# A helical minibinder against an Enterobacterales carrier domain

The starting design was an 87-residue minibinder that rested its first and third helices against a carrier domain-containing protein from Enterobacterales. The target sequence may represent a single domain of that protein.

Target sequence: MVQPNDSVPEAHNYAALEALILEKLALQLMTPTTLAADVPFSSLGVDSVGVVILVAELESTLDFVFNPEDLDMKYFSNAASLAALLGEKYHLTGPQA

Starting design: SPALLEAVQALIMQVLVDARDRMVAVENRPELSSEEKEELFEEIHEDSLDEIEALRERYGGGNEAIQRAVDLAYELAGFIYRWHLEQ

The two are predicted to dock like this:
Amino acid sequence: MVQPNDSVPEAHNYAALEALILEKLALQLMTPTTLAADVPFSSLGVDSVGVVILVAELESTLDFVFNPEDLDMKYFSNAASLAALLGEKYHLTGPQA
Amino acid sequence: SPALLEAVQALIMQVLVDARDRMVAVENRPELSSEEKEELFEEIHEDSLDEIEALRERYGGGNEAIQRAVDLAYELAGFIYRWHLEQ
Repeated sequence: MVQPNDSVPEAHNYAALEALILEKLALQLMTPTTLAADVPFSSLGVDSVGVVILVAELESTLDFVFNPEDLDMKYFSNAASLAALLGEKYHLTGPQA
Repeated sequence: SPALLEAVQALIMQVLVDARDRMVAVENRPELSSEEKEELFEEIHEDSLDEIEALRERYGGGNEAIQRAVDLAYELAGFIYRWHLEQ
């Protein structure tokens, strides 16, 4: 018998999703600076269109479509919150290779 | 067709970028009161929704992917509008 799957929340740390989001932001911002997952998008100079661009890039890269109701500032505040949405609601793990 | 969808998505992006640019221009006018700025943001938003609906009317008949792209565009336009209202 397989060992019980431990009630540990699925062992995602969402790190791959965070890394993807930060990569897309770094390209959009044209910065060599390492970006932290908990830094608010607004403090990085990401504005409303910057979020729109990020949506399009993630849909293309991860091959999914956001539900319109998830386009909410509470999910789009930083890379960690957005990665959690993608992992928990959309069951994504990261770019496929 | 995938080519038509891509073209419509590009047109949608132009509408959204234009809305943001117009809202930023309004934000940068110190002579306007908050109430005057909010009025102009609403006008910009309404213009954007009209443009998005025109894309649905022109391209969306019988095309489910374009209909979904237009639905998302409405929500993104709303996100842009709320962003600038909350500044």

All structures were computed, and every verdict on binding is a prediction from the modeled interface, not a measurement.

On binder helix 1, Met13 and Leu16 lay against target Val52, Val17 and Arg20 met target Val49, and Arg20 formed a salt bridge with target Asp47. On helix 3, Leu72, Glu75, Leu76 and Phe79 covered a nonpolar surface made of target Val51, Val52, Pro68, Leu71 and Met73. Binder Ile80, Trp83 and His84 gathered around target Ser48.

Each variant was built from the best design so far, called the parent, and compared with it. Target residues are labeled as such, and all other residues and all edits belong to the binder.

## The periphery

R58E/E86N changed Arg58 on helix 2, which had no lasting target contact, and Glu86, which grazed target Met73. The variant outperformed the starting design in silico and became the parent. Glu58 likewise found no steady partner and Asn86 still only grazed target Met73, so these contacts did not explain the gain.

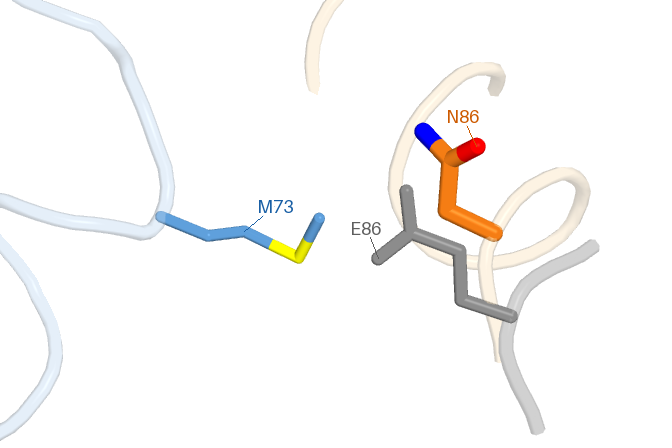
E86N beside target Met73, with the old side chain in gray, the new one in orange and the target in blue. Throughout, dashed lines are the polar contacts of just the one model drawn; the text counts only contacts that most of the models share.

## The surface around target Ser48 and Val52

F79E/W83Q put polar groups in place of Phe79, which contacted target Val51, Leu71, Asp72 and Met73, and Trp83, which covered target Asp47, Ser48 and Met73. Predicted binding was greatly reduced. No reliable binding arrangement emerged, probably because the edits removed broad nonpolar surfaces and brought a negative charge toward target Asp72.

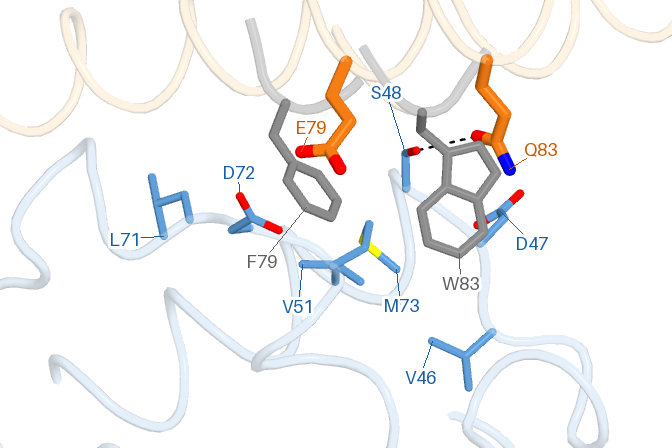
F79E/W83Q with target Asp47, Ser48, Val51, Leu71, Asp72 and Met73.

R20D/L72S/I80Y altered the arginine paired with target Asp47, a leucine brushing target Glu59 and Leu71, and an isoleucine seated on target Ser48 and Val52. It scored far below the parent and could not be placed with confidence. Asp20 may have repelled target Asp47, and Tyr80 may have crowded the interface, but the effects were not separated.

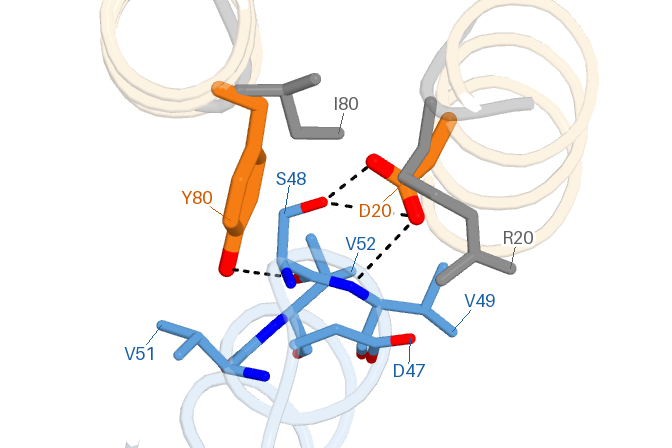
I80Y and R20D near target Asp47, Ser48, Val49 and Val52.

On helix 1, M13Q/L16I replaced Met13, which lay against target Val52 and Ile53, and Leu16, which lightly met target Val49 and Val52. The calculation strongly disfavored the pair and left the binder's position uncertain. A polar amide plausibly suited this hydrophobic patch poorly, and β-branched isoleucine could have disturbed helix packing.

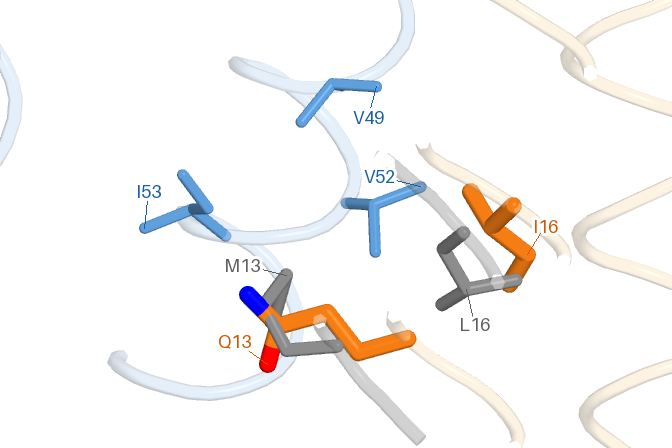
M13Q/L16I facing target Val49, Val52 and Ile53.

M13R/R20E/R82V changed Met13 on target Val52 and Ile53, Arg20 on target Asp47 and Val49, and Arg82, which in the parent hydrogen-bonded to the backbone of target Leu71. The variant underperformed badly in silico, with no dependable model of the complex. Possible causes included a charge on the hydrophobic patch, an acid facing target Asp47 and valine's lack of a side-chain hydrogen-bond donor.

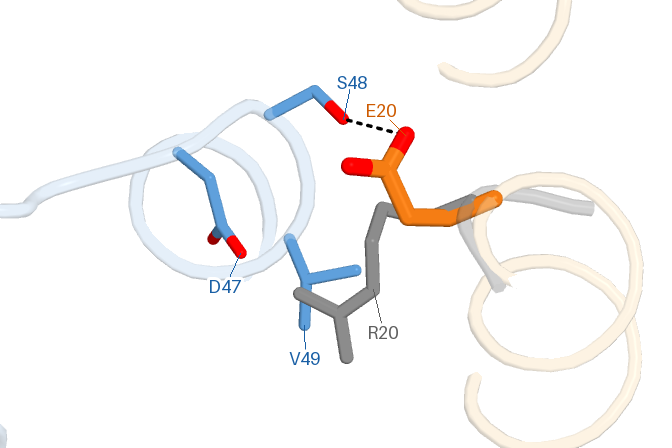
R20E alongside target Asp47, Ser48 and Val49.

## The target loops at Asp47 and Met73

R20Y/L76M/F79W edited the salt-bridging Arg20, Leu76 on target Val52 and Val55, and Phe79 between target Val51 and the target's Met73 loop. It scored far below the parent. Tyr20 hydrogen-bonded to target Asp47, Met76 kept leucine's partners, and Trp79 additionally reached target Phe76. However, Val17 left target Val49, and Arg82 and His84 lost their hydrogen bonds to the target, suggesting that the bulkier rings fitted at their neighbors' expense.

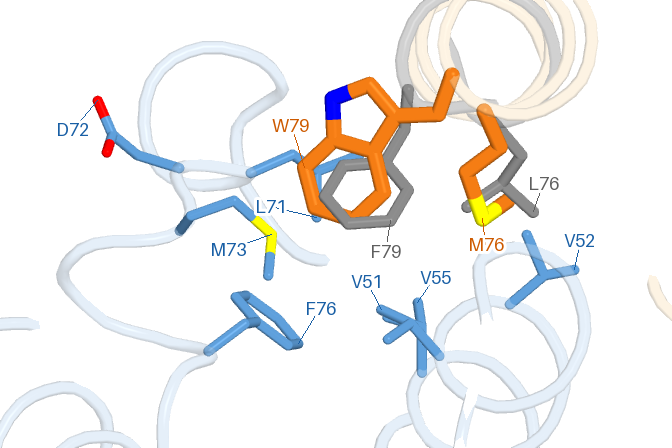
F79W and L76M among target Val51, Val52, Val55, Leu71, Met73 and Phe76.

In R20Y/W83H, both original residues had touched target Asp47, with Trp83 also spanning target Ser48 and Met73. Predicted binding fell sharply. Tyr20 again hydrogen-bonded to target Asp47, but His83 retained only target Ser48, the binder shifted, and Phe79 lost target Leu71 and Asp72. New contacts, including a hydrogen bond from Arg68 to target Asn67, apparently could not offset the lost salt bridge and packing.

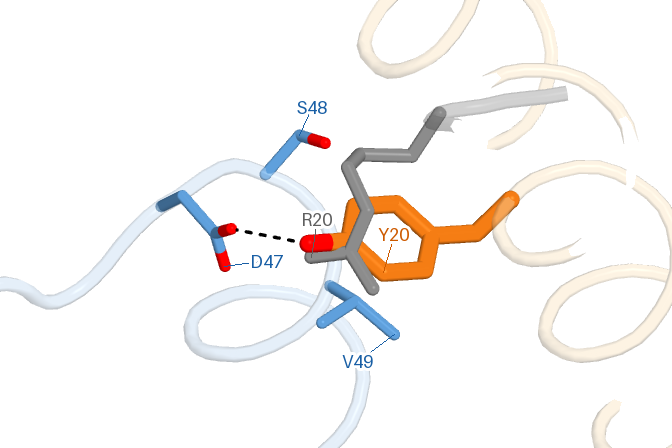
R20Y next to target Asp47, Ser48 and Val49.

L72N/W83S placed small polar residues at Leu72, which skimmed target Glu59 and Leu71, and Trp83, which rested on target Asp47, Ser48 and Met73. It was heavily disfavored by the calculation, and no convincing complex formed. Losing the indole seemed the likelier cause, given how little Leu72 had touched.

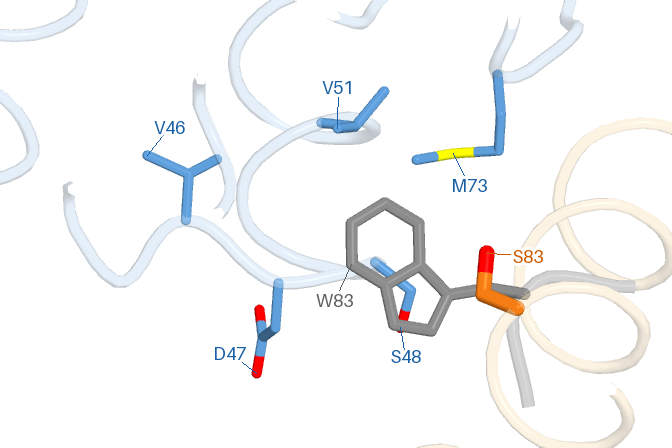
W83S with target Val46, Asp47, Ser48, Val51 and Met73.

R20K/I80N/W83R replaced Arg20 at target Asp47 and Val49, Ile80 at target Ser48 and Val52, and Trp83 at target Asp47, Ser48 and Met73. This combination scored far below the parent, with its placement unresolved. Lysine preserved the positive charge at position 20, but Asn80 and Arg83 were probably costly to shield from water where hydrophobic groups had been.

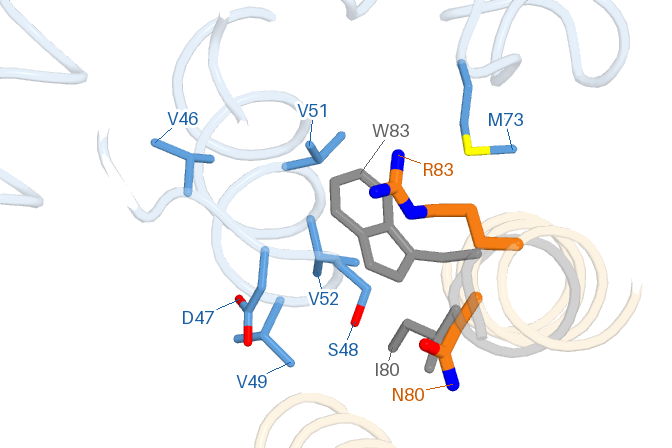
W83R and I80N, laid onto the parent's pose, near target Asp47, Ser48, Val52 and Met73.

## The helix 3 face, from target Pro68 to Ser48

L16Y/E75R/I80A changed Leu16, loosely touching target Val49 and Val52, Glu75 on target Pro68, and Ile80 on target Ser48 and Val52. Predicted binding was essentially unchanged, and the parent was retained. Tyr16 settled against target Val52, Arg75 only brushed target Val65, Phe66 and Leu71, and Ala80 kept target Ser48. Phe79 also gained target Phe76, so small gains and losses may have canceled.

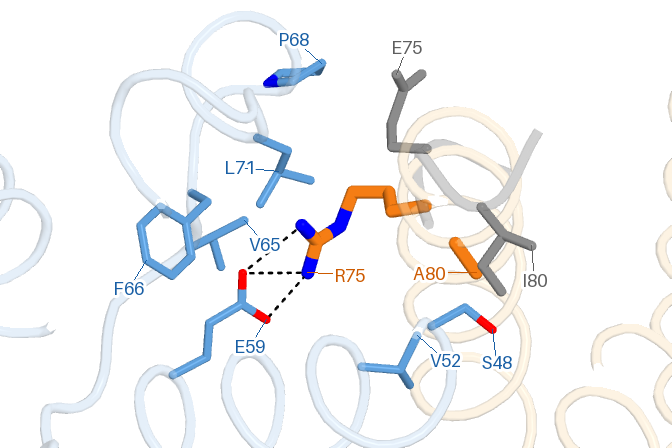
I80A and E75R with target Ser48, Val52, Val65, Phe66, Pro68 and Leu71.

L16W/F79L/W83N enlarged Leu16, at the fringe of target Val49 and Val52, and removed the Phe79 and Trp83 rings that shared target Met73. The variant underperformed by a wide margin in silico. Trp16 met target Val52, and Leu79 and Asn83 both reached target Ser48 and Met73, but Val17 lost target Val49 and His84 lost its hydrogen bond. Added bulk on helix 1 seemingly could not replace the helix 3 aromatics.

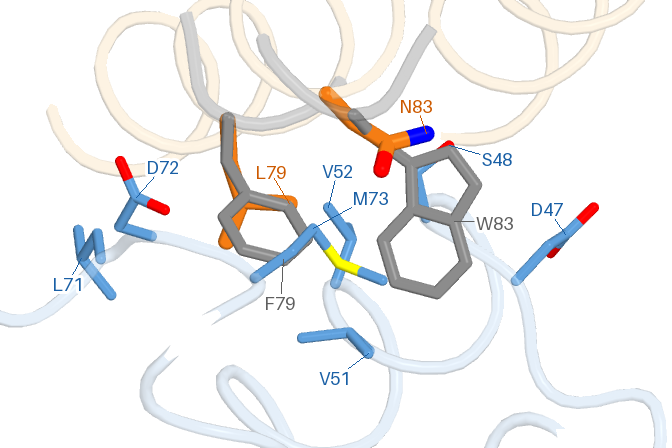
F79L and W83N against target Ser48, Val51, Leu71 and Met73.

V17M/F79V lengthened Val17, which sat on target Val49, and shortened Phe79, which spanned target Val51, Leu71, Asp72 and Met73. Predicted binding was much reduced. Met17 maintained valine's contact, whereas Val79 scarcely reached target Val51 and Leu71. That pointed to poor filling at position 79 as the main problem.

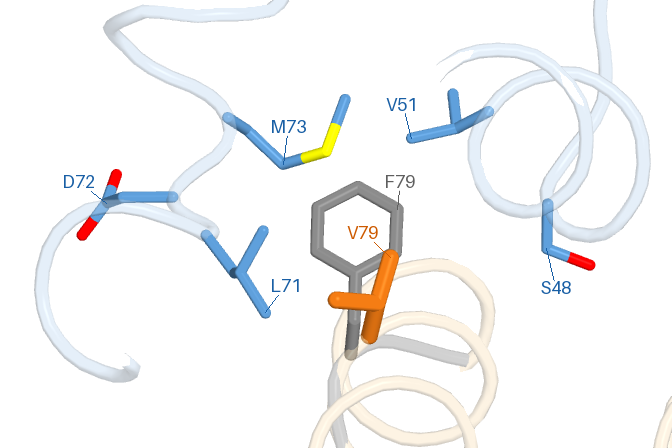
F79V opposite target Ser48, Val51, Leu71, Asp72 and Met73.

F79L/W83F substituted smaller hydrophobic residues for Phe79, on target Val51 and the target's Met73 loop, and Trp83, on target Asp47, Ser48 and Met73. It scored below the parent. Phe83 kept tryptophan's partners and added target Val51, while Leu79 gave up target Asp72 and Met73. Leucine's shorter reach was the more likely liability.

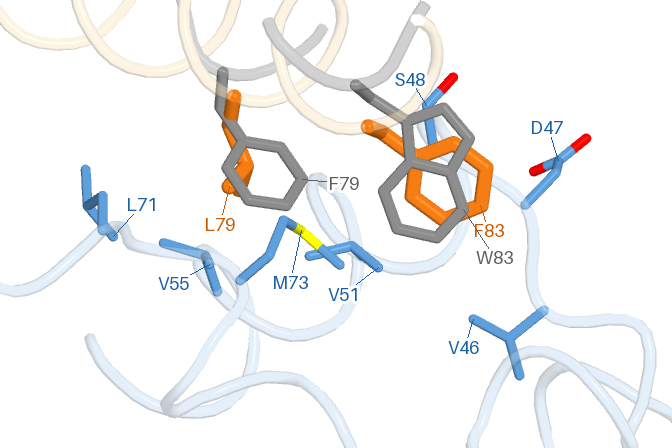
F79L/W83F with target Asp47, Ser48, Val51, Leu71 and Met73.

I80L/W83F combined the same replacement of Trp83 with an edit of Ile80, which contacted target Ser48 and Val52. The calculation favored this variant, and it became the parent. Leu80 retained target Ser48, Phe83 held target Asp47, Ser48 and Met73, and the unedited Phe79 gained target Val52, Val55 and Phe76. Together, the reshaped neighbors may have let Phe79 seat more fully, outweighing some lost packing between Arg20 and target Asp47.

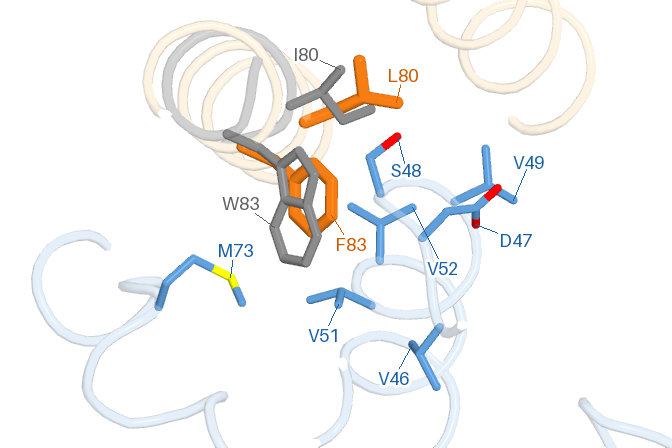
I80L/W83F beside target Asp47, Ser48, Val51, Val52 and Met73.

G61E/E75D/L76Y changed a loop glycine with no steady target contact, Glu75 on target Pro68, and Leu76 on target Val52 and Val55. Predicted binding improved, and all three edits were carried forward. Glu61 made no lasting contact and Asp75 stayed on target Pro68. Tyr76 kept leucine's partners, extended to target Ala56 and hydrogen-bonded to target Glu59, while Leu72 picked up target Val65. The tyrosine offered the clearest explanation, although it was never tested alone.

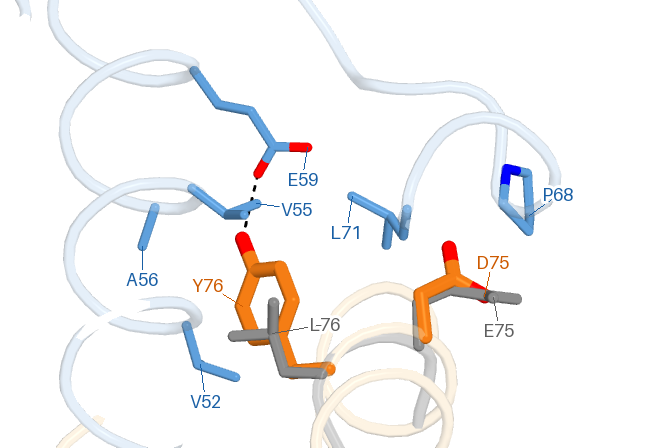
L76Y and E75D with target Val52, Val55, Ala56, Glu59 and Pro68.

## The core and its flanking polar contacts

L16Y/R82W/F83R replaced Leu16 at the edge of target Val49 and Val52, Arg82 bonded to the target Leu71 backbone, and Phe83 on target Asp47, Ser48, Val51 and Met73. It scored far below the new parent and yielded no trustworthy placement. Since Tyr16 had been tolerated in an earlier combination, suspicion fell on the charge at 83 and the loss of arginine at 82.

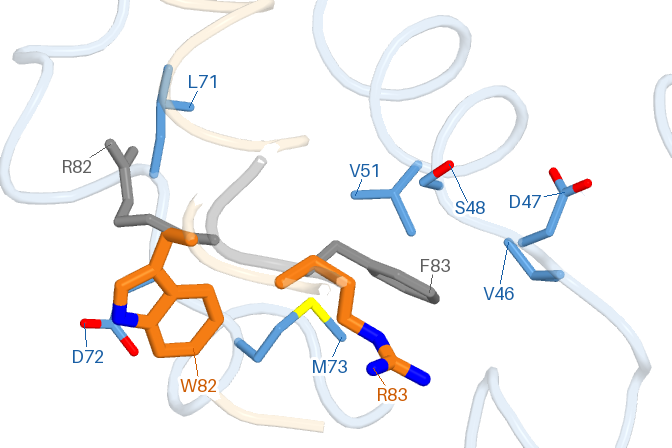
F83R and R82W, superposed on the parent's pose, near target Asp47, Ser48, Leu71 and Met73.

F79R/H84S edited Phe79, by then in contact with target Val51, Val55, Leu71, Asp72, Met73 and Phe76, and His84, which hydrogen-bonded to target Ser48. The calculation strongly disfavored it, and the bound geometry was uncertain. Arginine probably matched the largely nonpolar site poorly, and serine may have been too short to keep the hydrogen bond.

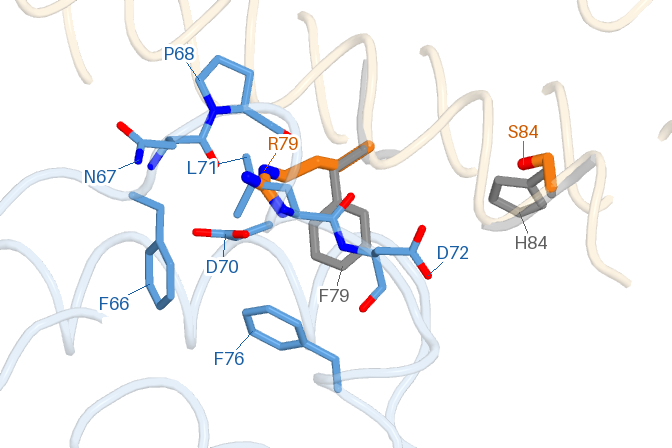
F79R/H84S, overlaid on the parent's pose, with target Phe66, Pro68, Leu71, Asp72 and Phe76.

R20F/D75A/L80K exchanged Arg20, paired with target Asp47, Asp75 on target Pro68, and Leu80 on target Ser48. The variant greatly underperformed in silico and had no well-defined position on the target. Removing the salt bridge while introducing a charge beside the aromatic core was a plausible cause.

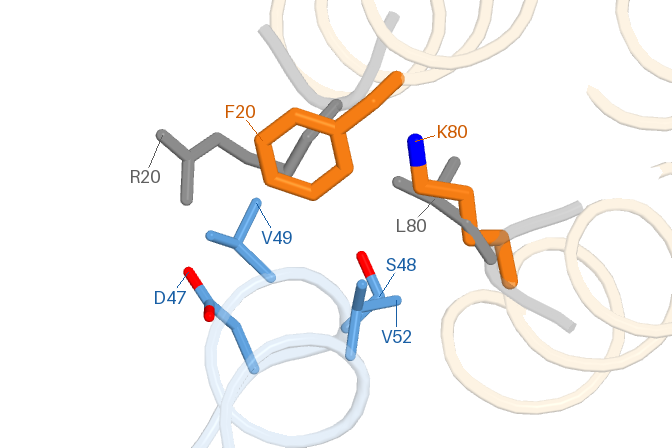
R20F and L80K near target Asp47, Ser48, Val49 and Val52.

## The whole interface

The best design carried R58E/G61E/E75D/L76Y/I80L/W83F/E86N. It scored far above the starting design in silico, and its interface was predicted with confidence.

Final design: SPALLEAVQALIMQVLVDARDRMVAVENRPELSSEEKEELFEEIHEDSLDEIEALREEYGEGNEAIQRAVDLAYDYAGFLYRFHLNQ

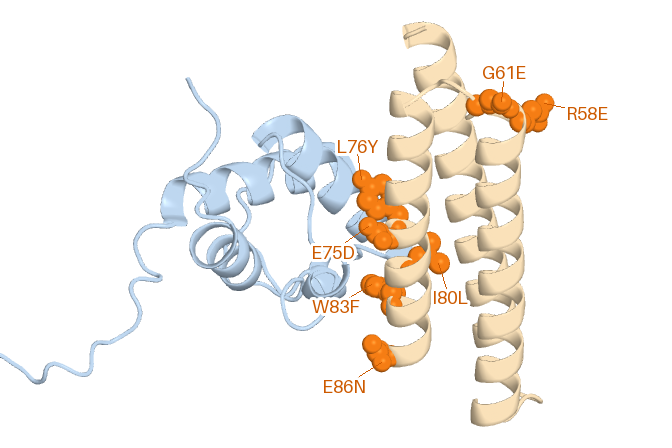
The final complex, with the target in pale blue, the binder in pale orange and side chains that differ from the start as orange spheres.

The predictions favored a hydrophobic center on helix 3, although every variant combined edits and preferences at single positions remained inferences. Phenylalanine suited position 79, between target Val51, Leu71 and Met73, and all variants with a smaller, larger or charged residue there were disfavored. Position 83 did best with a hydrophobic aromatic, either tryptophan or, in the best design, phenylalanine alongside Leu80. Position 80 accepted aliphatic residues, including alanine in one combination. At 76, the favored design had tyrosine, able to cover target Val52 and Val55 while bonding to target Glu59.

Around that center, the calculation favored keeping nonpolar Met13 and Val17 against target Ile53 and Val49. It also favored retaining Arg20 for target Asp47, Arg82 for the target Leu71 backbone and His84 for target Ser48. The combinations to avoid, by these predictions, put polar or charged residues at 13, 79, 80 or 83, gave up Arg20, or gained bulk at the cost of the flanking hydrogen bonds.